Client: The target is the FDX-ACB domain of the phenylalanine--tRNA ligase beta subunit from Geobacter sulfurreducens: SRFPDTFRDIAILVADETPAADIVRCIDGLRIREIESAAVFDLYKGVHVPEGKKSIAVRVRYRSTEKTLSDDEVSPLHQKVVDSLVAKLGATIR

The starting design is a 94-residue minibinder: SELEREYAELYREVKAARAEAAKKTGNYPFPEAFLGKSPEELKKLADELAKEYDSPLAKRIAKTRDEAEAEGASEDDLLLAELMYAELVHILSQ

The predicted pose of the binder on its target:
């Protein structure tokens, strides 16, 4: 691509029963053109995580084929990602 | 469970290794080359790096991963094990 990407990391709590793959599928399901990828890079089930929950870290990459995206342009897209994870998976943002 | 306890112990040790590495560089983000990879892909990448590095911790993680797979561990548990292995071997290779 002629334009660099940027990314945001999210730490979320979800029920143990929610597969990590569901998070990526939820983000992909938004069909947001500017989302280049979403990947889980950490999964934690230890101290300070409520029983029955797990903490998952996700990196979401944003890119445009037409320009370099500014923070003002990424933030509303990222908010849509966060809102969907909360609404569809019952996620809690950390 | 015993497997969950073993993962928690290994997770703490890997994070300690990352914190120690970060003292030398000021930051040690999760390696870009490993993002979005399947557990099998992570294993291949980490095994290649591991040819030159030997660590009791890396061996314990590999053993725990193999035992978990044999016992039918969830996809998330296998992903966590491979992420820990890949991260540790990458740290050792630097």
């Amino acid at each position: 691509s002629r334009f660099p990407d940027t990314f945001r990391d999210i730490a979320i709590l979800v029920a143990d029963e929610t597969p990590a793959a569901d998070i990526v599928r939820c983000i992909d399901g938004l069909r947001i053109r500017e989302i280049e990828s979403a990947a889980v890079f950490d999964l934690y089930k230890g101290v300070h995580v409520p029983e029955g929950k797990k903490s998952i870290a996700v990196r979401v990459r944003y890119r445009s084929t037409e320009k370099t995206l500014s923070d003002d342009e990424v933030s509303p897209l990222h908010q849509k990602v966060v809102d969907s994870l909360v609404a569809k998976l019952g996620a809690t943002i950390r | 469970s015993e497997l969950e306890r073993e993962y928690a112990e290994l997770y703490r040790e890997v994070k300690a290794a990352r914190a120690e590495a970060a003292k030398k560089t000021g930051n040690y983000p999760f390696p870009e080359a490993f993002l979005g990879k399947s557990p099998e892909e992570l294993k291949k990448l980490a095994d290649e790096l591991a040819k030159e590095y030997d660590s009791p911790l890396a061996k314990r993680i590999a053993k725990t991963r193999d035992e978990a797979e044999a016992e039918g561990a969830s996809e998330d548990d296998l992903l966590l094990a491979e992420l820990m292995y890949a991260e540790l071997v990458h740290i050792l290779s630097q």

Where do they meet?

Consultant: Mostly along the target's strands. On binder helix 1, Tyr11 and Lys15 engage target Asp42. In a binder loop, Phe30 and Leu35 rest on target Phe41, while Glu32 pairs with target Arg59 and Arg61. Binder helix 4 lies over target Phe41 and Leu43 and reaches Pro19, Ala20, Lys45 and Lys54. All structures and outcomes here are computed, with each verdict coming from a score for the predicted interface rather than an experiment.

Client: What does the first trial, D76E in helix 4, do?

Consultant: The predicted effect is strongly negative, so the start remains the running best. Binder Asp76 touches target Pro19, Ala20 and Leu43, hydrogen-bonds to the Ala20 backbone and forms a salt bridge with Lys54. With glutamate, the binder cannot be placed reliably. The charge is unchanged, which suggests that one extra methylene spoils a close fit.

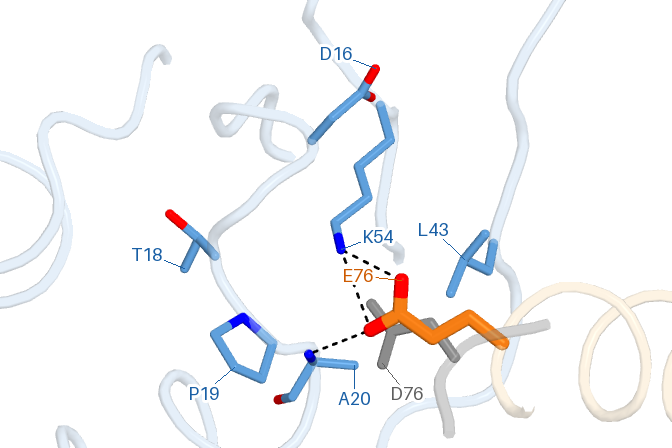
D76E beside target Pro19, Ala20, Leu43 and Lys54, with the old side chain gray, the new one orange and target residues blue. Each close-up shows one of several predicted models, with close polar atoms joined by dashes; some don't hold up in repeat predictions, and the text doesn't count them.

Client: What about F34Y, in the loop?

Consultant: It is superior by the score and becomes the running best. Neither ring makes a lasting contact with the target, although binder Leu79 now meets target Leu43. The added hydroxyl may act indirectly, but the contacts do not show how.

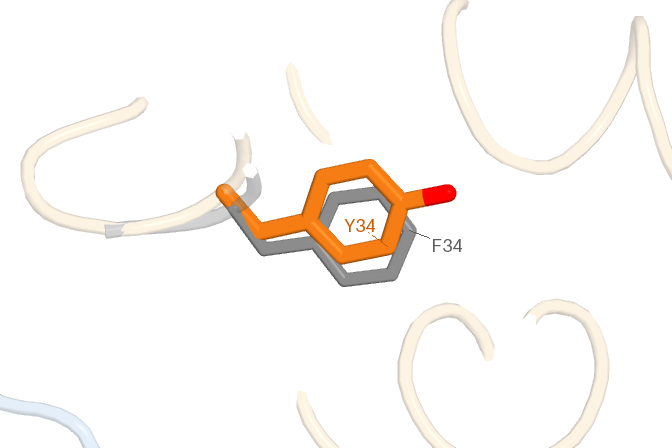
F34Y, with no target residue near enough to be drawn.

Client: With Tyr34 in place, how does E32R fare?

Consultant: The modelled interaction gets much weaker, and Glu32 stays. Its carboxylate bridges to target Arg59 and Arg61. Arginine finds a different partner in target Asp5, but gives up both bridges and brings a positive charge close to Arg61. This basic patch appears to want an acid opposite it.

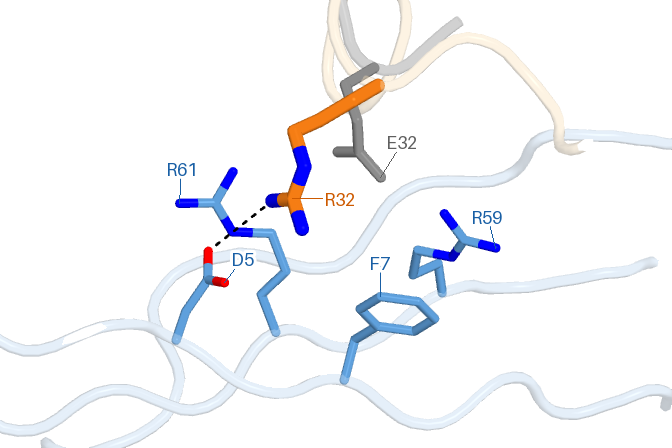
E32R with target Asp5, Phe7, Arg59 and Arg61.

Client: And L80V, in helix 4?

Consultant: The calculation heavily disfavors it, so it is dropped. Valine still touches target Leu43, as leucine does, while neighboring binder Leu79 loses its contact there. That alone hardly explains so large an effect. Valine branches close to the backbone and may sit awkwardly in this helix.

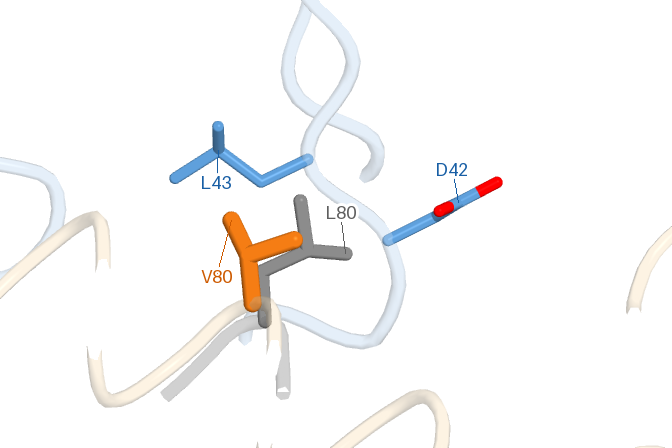
L80V next to target Asp42 and Leu43.

Client: What happens with F30K?

Consultant: It is far inferior by the score and is not kept. In the binder loop, Phe30 lies against target Phe41, whereas the lysine variant has no dependable placement. A flexible, charged chain is probably a poor substitute for a ring covering a hydrophobic surface.

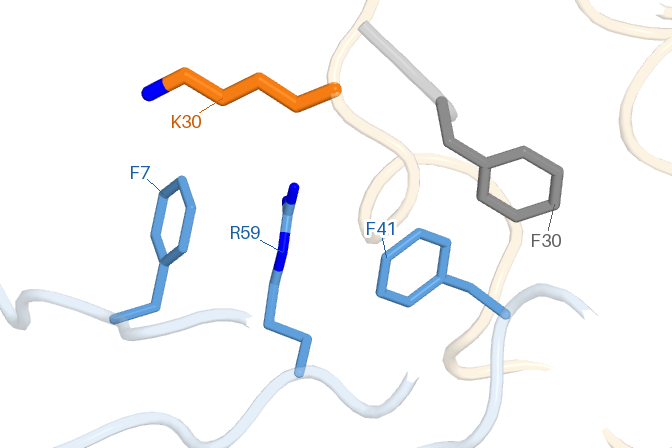
F30K overlaid on the earlier design's pose, near target Phe7, Phe41 and Arg59.

Client: How about L35G, in the same loop?

Consultant: The predicted effect is sharply negative, and Leu35 is retained. This leucine also rests on target Phe41, and with glycine the arrangement of the complex becomes uncertain. Removing the side chain takes away nonpolar surface and may also loosen the loop.

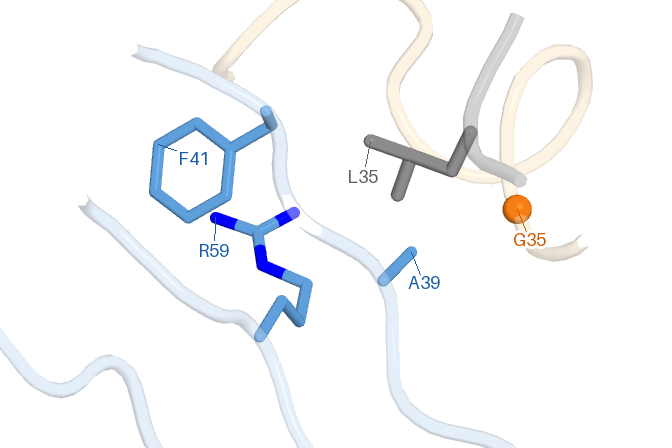
L35G with target Ala39, Phe41 and Arg59.

Client: What does L79N do in helix 4?

Consultant: It makes the modelled interaction far weaker, leaving the running best unchanged. Binder Leu79 contacts target Leu43 in that design, but no convincing complex emerges with asparagine. A polar residue less suited to helices could disturb either that contact or the binder's own packing.

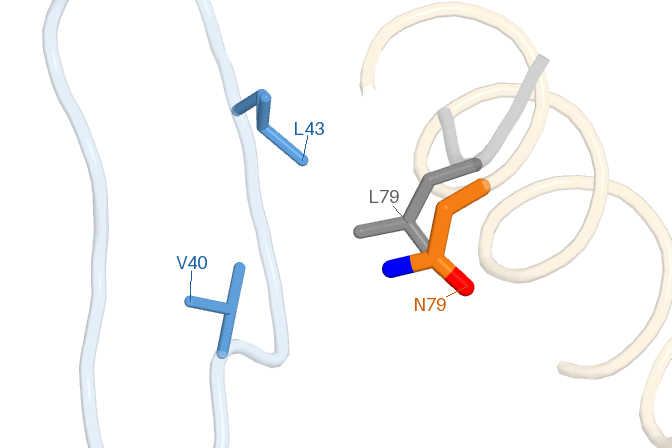
L79N superimposed on the earlier design's pose, beside target Val40 and Leu43.

Client: The next trial combines E32D, D76I and L83A. What is the result?

Consultant: The set is strongly disfavored by the calculation and is discarded. It shortens the acid facing target Arg59 and Arg61, removes the carboxylate that engages target Ala20 and Lys54, and trims a leucine lying on target Phe41. The binder's position is left unresolved, and the loss cannot be assigned to any one replacement.

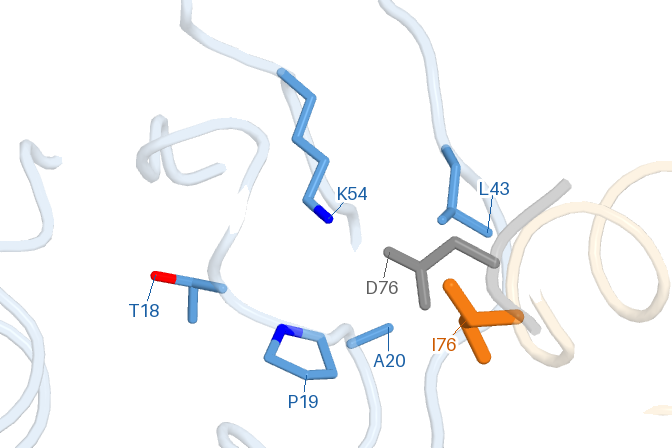
D76I laid onto the earlier design's pose, with target Pro19, Ala20, Leu43 and Lys54.

Client: What about P29R, in the loop?

Consultant: The modelled interaction gets stronger, and Arg29 joins Tyr34 in the running best. Proline has no steady partner, whereas arginine lies against target Phe7 and forms a salt bridge with target Asp9. These gains plausibly outweigh its closeness to the like charge of target Arg59. Elsewhere, binder Arg18 takes over from Lys15 in pairing with target Asp42, and binder Leu35 gains contact with target Arg59.

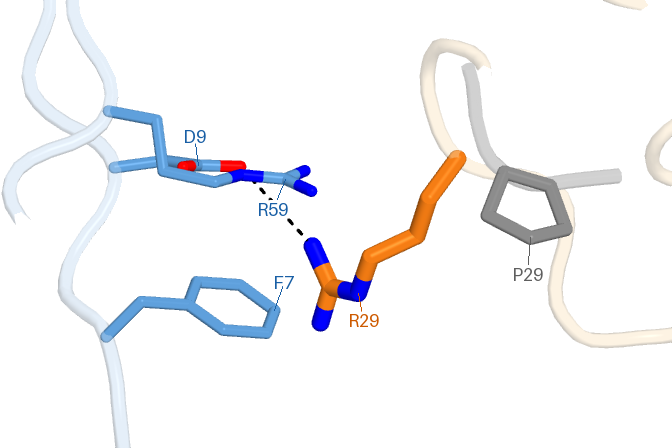
P29R with target Phe7, Asp9 and Arg59.

Client: How does D76Q fare on that design?

Consultant: By the score it is far inferior, so Asp76 stays. Glutamine can form hydrogen bonds, but it is longer and has no charge to offer target Lys54, and the variant cannot be positioned with confidence. Taken with D76E, this suggests that the niche by the target's Ala20 backbone suits a short acid.

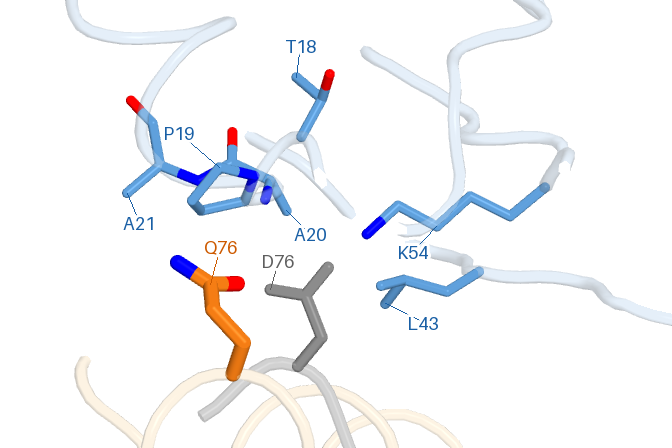
D76Q overlaid on the earlier design's pose, among target Pro19, Ala20, Leu43 and Lys54.

Client: Another trial combines Y7R, E69I and L80G. What is the result?

Consultant: The predicted effect is positive, and all three are carried forward. In binder helix 1, Arg7 grazes target Tyr44, where Tyr7 has no lasting contact. Position 69, in helix 3, has no steady target partner either way. Gly80 keeps only a trace of leucine's contact with target Leu43.

Elsewhere, binder Ala8 gains target Val47 and binder Leu83 gains target Asp42, while binder Leu35 and Leu79 let go of target Arg59 and Leu43, respectively. The binder may be settling a little differently, but no single replacement can take the credit. In this combination, at least, position 80 does not need a large side chain.

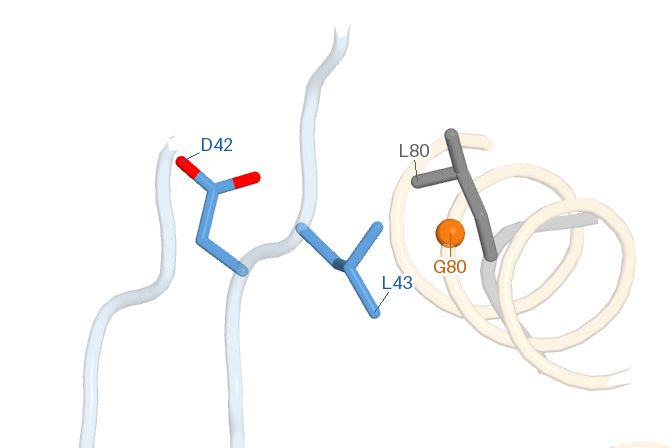
L80G beside target Asp42 and Leu43.

Client: And L83Y, further along helix 4?

Consultant: The calculation disfavors it by a wide margin, and Leu83 remains. Leucine sits against target Phe41 and Asp42. Tyrosine keeps Phe41, touches target Val40 and hydrogen-bonds to its backbone, and binder Leu35 regains target Arg59. However, binder Ala8 loses target Val47 and binder Asp76 loses target Pro19. The larger ring may shift the binder enough that a new hydrogen bond cannot compensate.

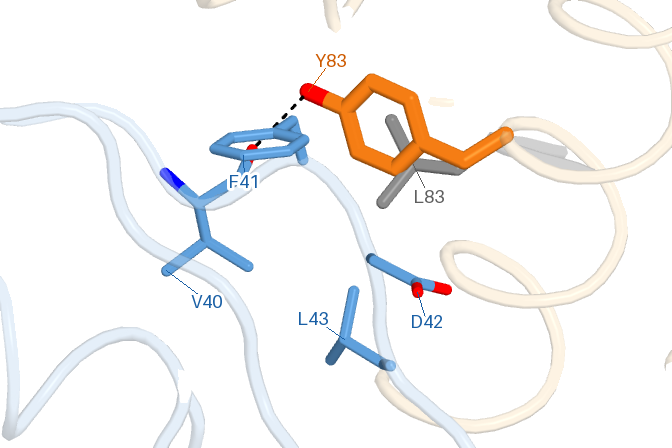
L83Y with target Val40, Phe41, Asp42 and Leu43.

Client: What comes of R29I, E32W and L35W together?

Consultant: The modelled interaction becomes much weaker, and none is kept. In the running best, binder Arg29 lies on target Phe7, now without its Asp9 bridge, Glu32 pairs with the two target arginines, and Leu35 touches target Ala39. The variant has no trustworthy placement. Lost charge pairing and crowding by two tryptophans are both plausible causes, which this trial cannot separate.

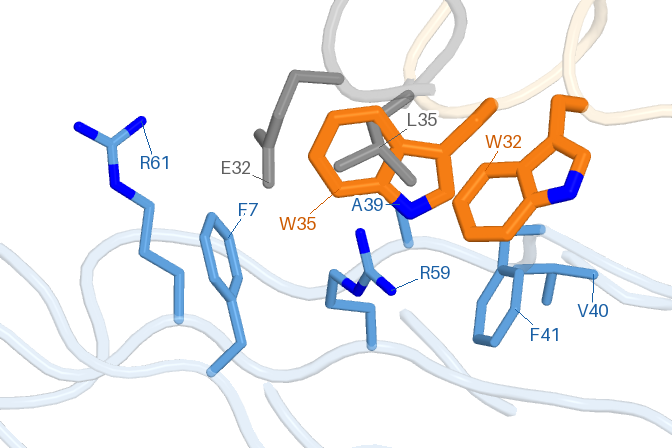
L35W and E32W with target Phe7, Ala39, Phe41, Arg59 and Arg61.

Client: And Y11V with F30L and E32R?

Consultant: The predicted effect is large and negative, so the running best stands. Valine cannot reproduce binder Tyr11's hydrogen bond to target Asp42 and offers less surface to target Tyr44. Leucine removes the ring facing target Phe41, and arginine reverses the charge facing the basic patch. No reliable complex is predicted. Since E32R is very unfavorable alone in an earlier design, this says little about the other two.

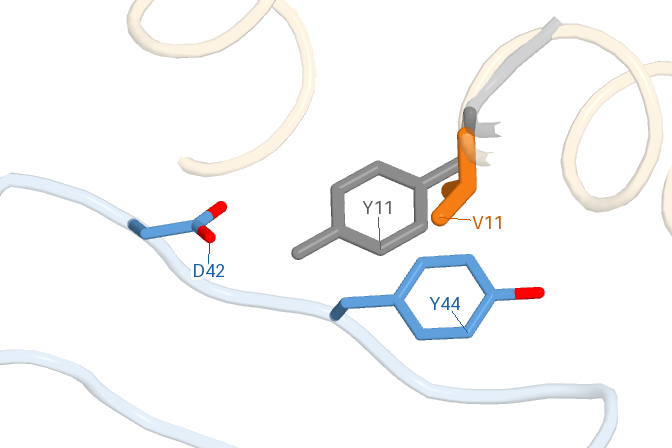
Y11V superimposed on the earlier design's pose, near target Asp42 and Tyr44.

Client: How do Y11F, E32D and D76V fare as a group?

Consultant: They are far inferior by the score and are set aside. The binder adopts a different pose, in which none of the three new residues holds a steady target contact. Gone are the hydroxyl that bonds to target Asp42, some of the reach toward target Arg59 and Arg61, and the acid that meets target Ala20 and Lys54. Together, those polar contacts probably help set the binder's position.

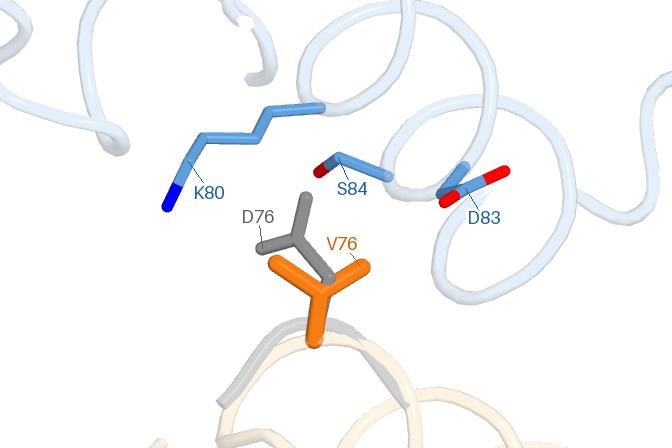
D76V with the old binder laid onto the new pose, near target Lys80, Asp83 and Ser84.

Client: What does A8P do in helix 1?

Consultant: It greatly weakens the modelled interaction, and Ala8 stays. Alanine fits against target Val47, while the proline variant's placement is uncertain. Proline lacks the backbone hydrogen that a helix relies on, so it may distort the segment carrying binder Tyr11.

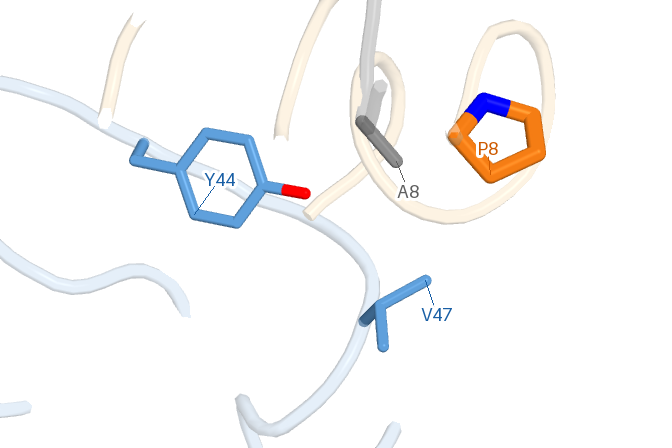
A8P laid onto the earlier design's pose, beside target Tyr44 and Val47.

Client: And G36Y, in the loop?

Consultant: It is strongly disfavored by the calculation and is not adopted. Binder Gly36 only brushes target Ala39, and with tyrosine no clear binding arrangement emerges. So faint a contact explains little. There may be no room for a ring, or the loop may need glycine's backbone freedom.

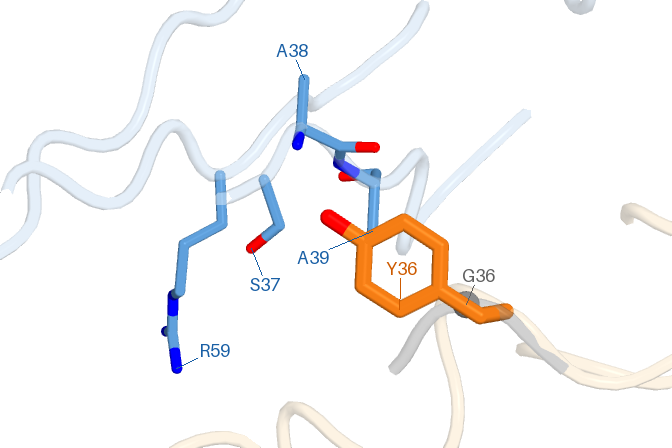
G36Y overlaid on the earlier design's pose, with target Ser37, Ala38, Ala39 and Arg59.

Client: Which design is best overall?

Consultant: The one carrying Y7R, P29R, F34Y, E69I and L80G. It is far superior to the start by the score, and its interface is predicted with confidence. Its sequence is: SELERERAELYREVKAARAEAAKKTGNYRFPEAYLGKSPEELKKLADELAKEYDSPLAKRIAKTRDEAIAEGASEDDLLGAELMYAELVHILSQ

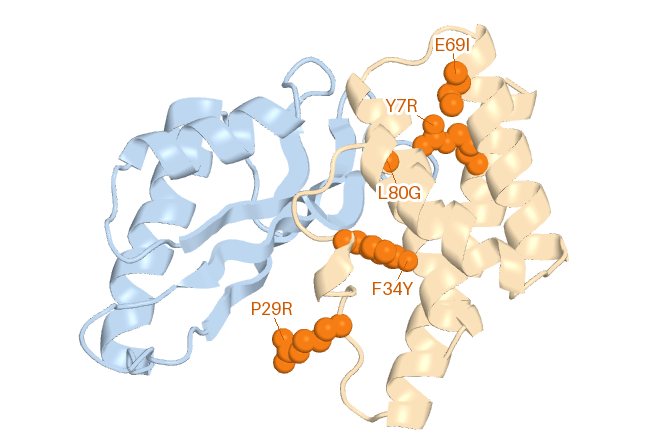
The whole final complex, with the target pale blue, the binder pale orange and side chains that differ from the start as orange spheres.

Client: So what does this target want from a binder?

Consultant: The predictions favor nonpolar cover over the target's strands, held in place by well-matched polar groups. Binder position 76 suits aspartate, serving both the target's Ala20 backbone and Lys54, and position 32 suits glutamate, facing target Arg59 and Arg61. Binder Phe30 and Leu83 cover target Phe41, with Leu35 on target Ala39, and arginine at 29 extends the interface to target Phe7. On helix 1, the best design has Ala8 against target Val47, Tyr11 on target Asp42 and Tyr44, and Arg18 paired with that same aspartate, though no trial isolates Tyr11 or Arg18.

The predictions disfavor longer side chains at 76, lysine at 30, arginine at 32, glycine at 35, tyrosine at 36 or 83, and proline at 8. In helix 4 they prefer leucine to asparagine at 79 and reject valine at 80, yet accept glycine there alongside other replacements. They also favor tyrosine at 34, so positions without a steady target contact deserve attention too.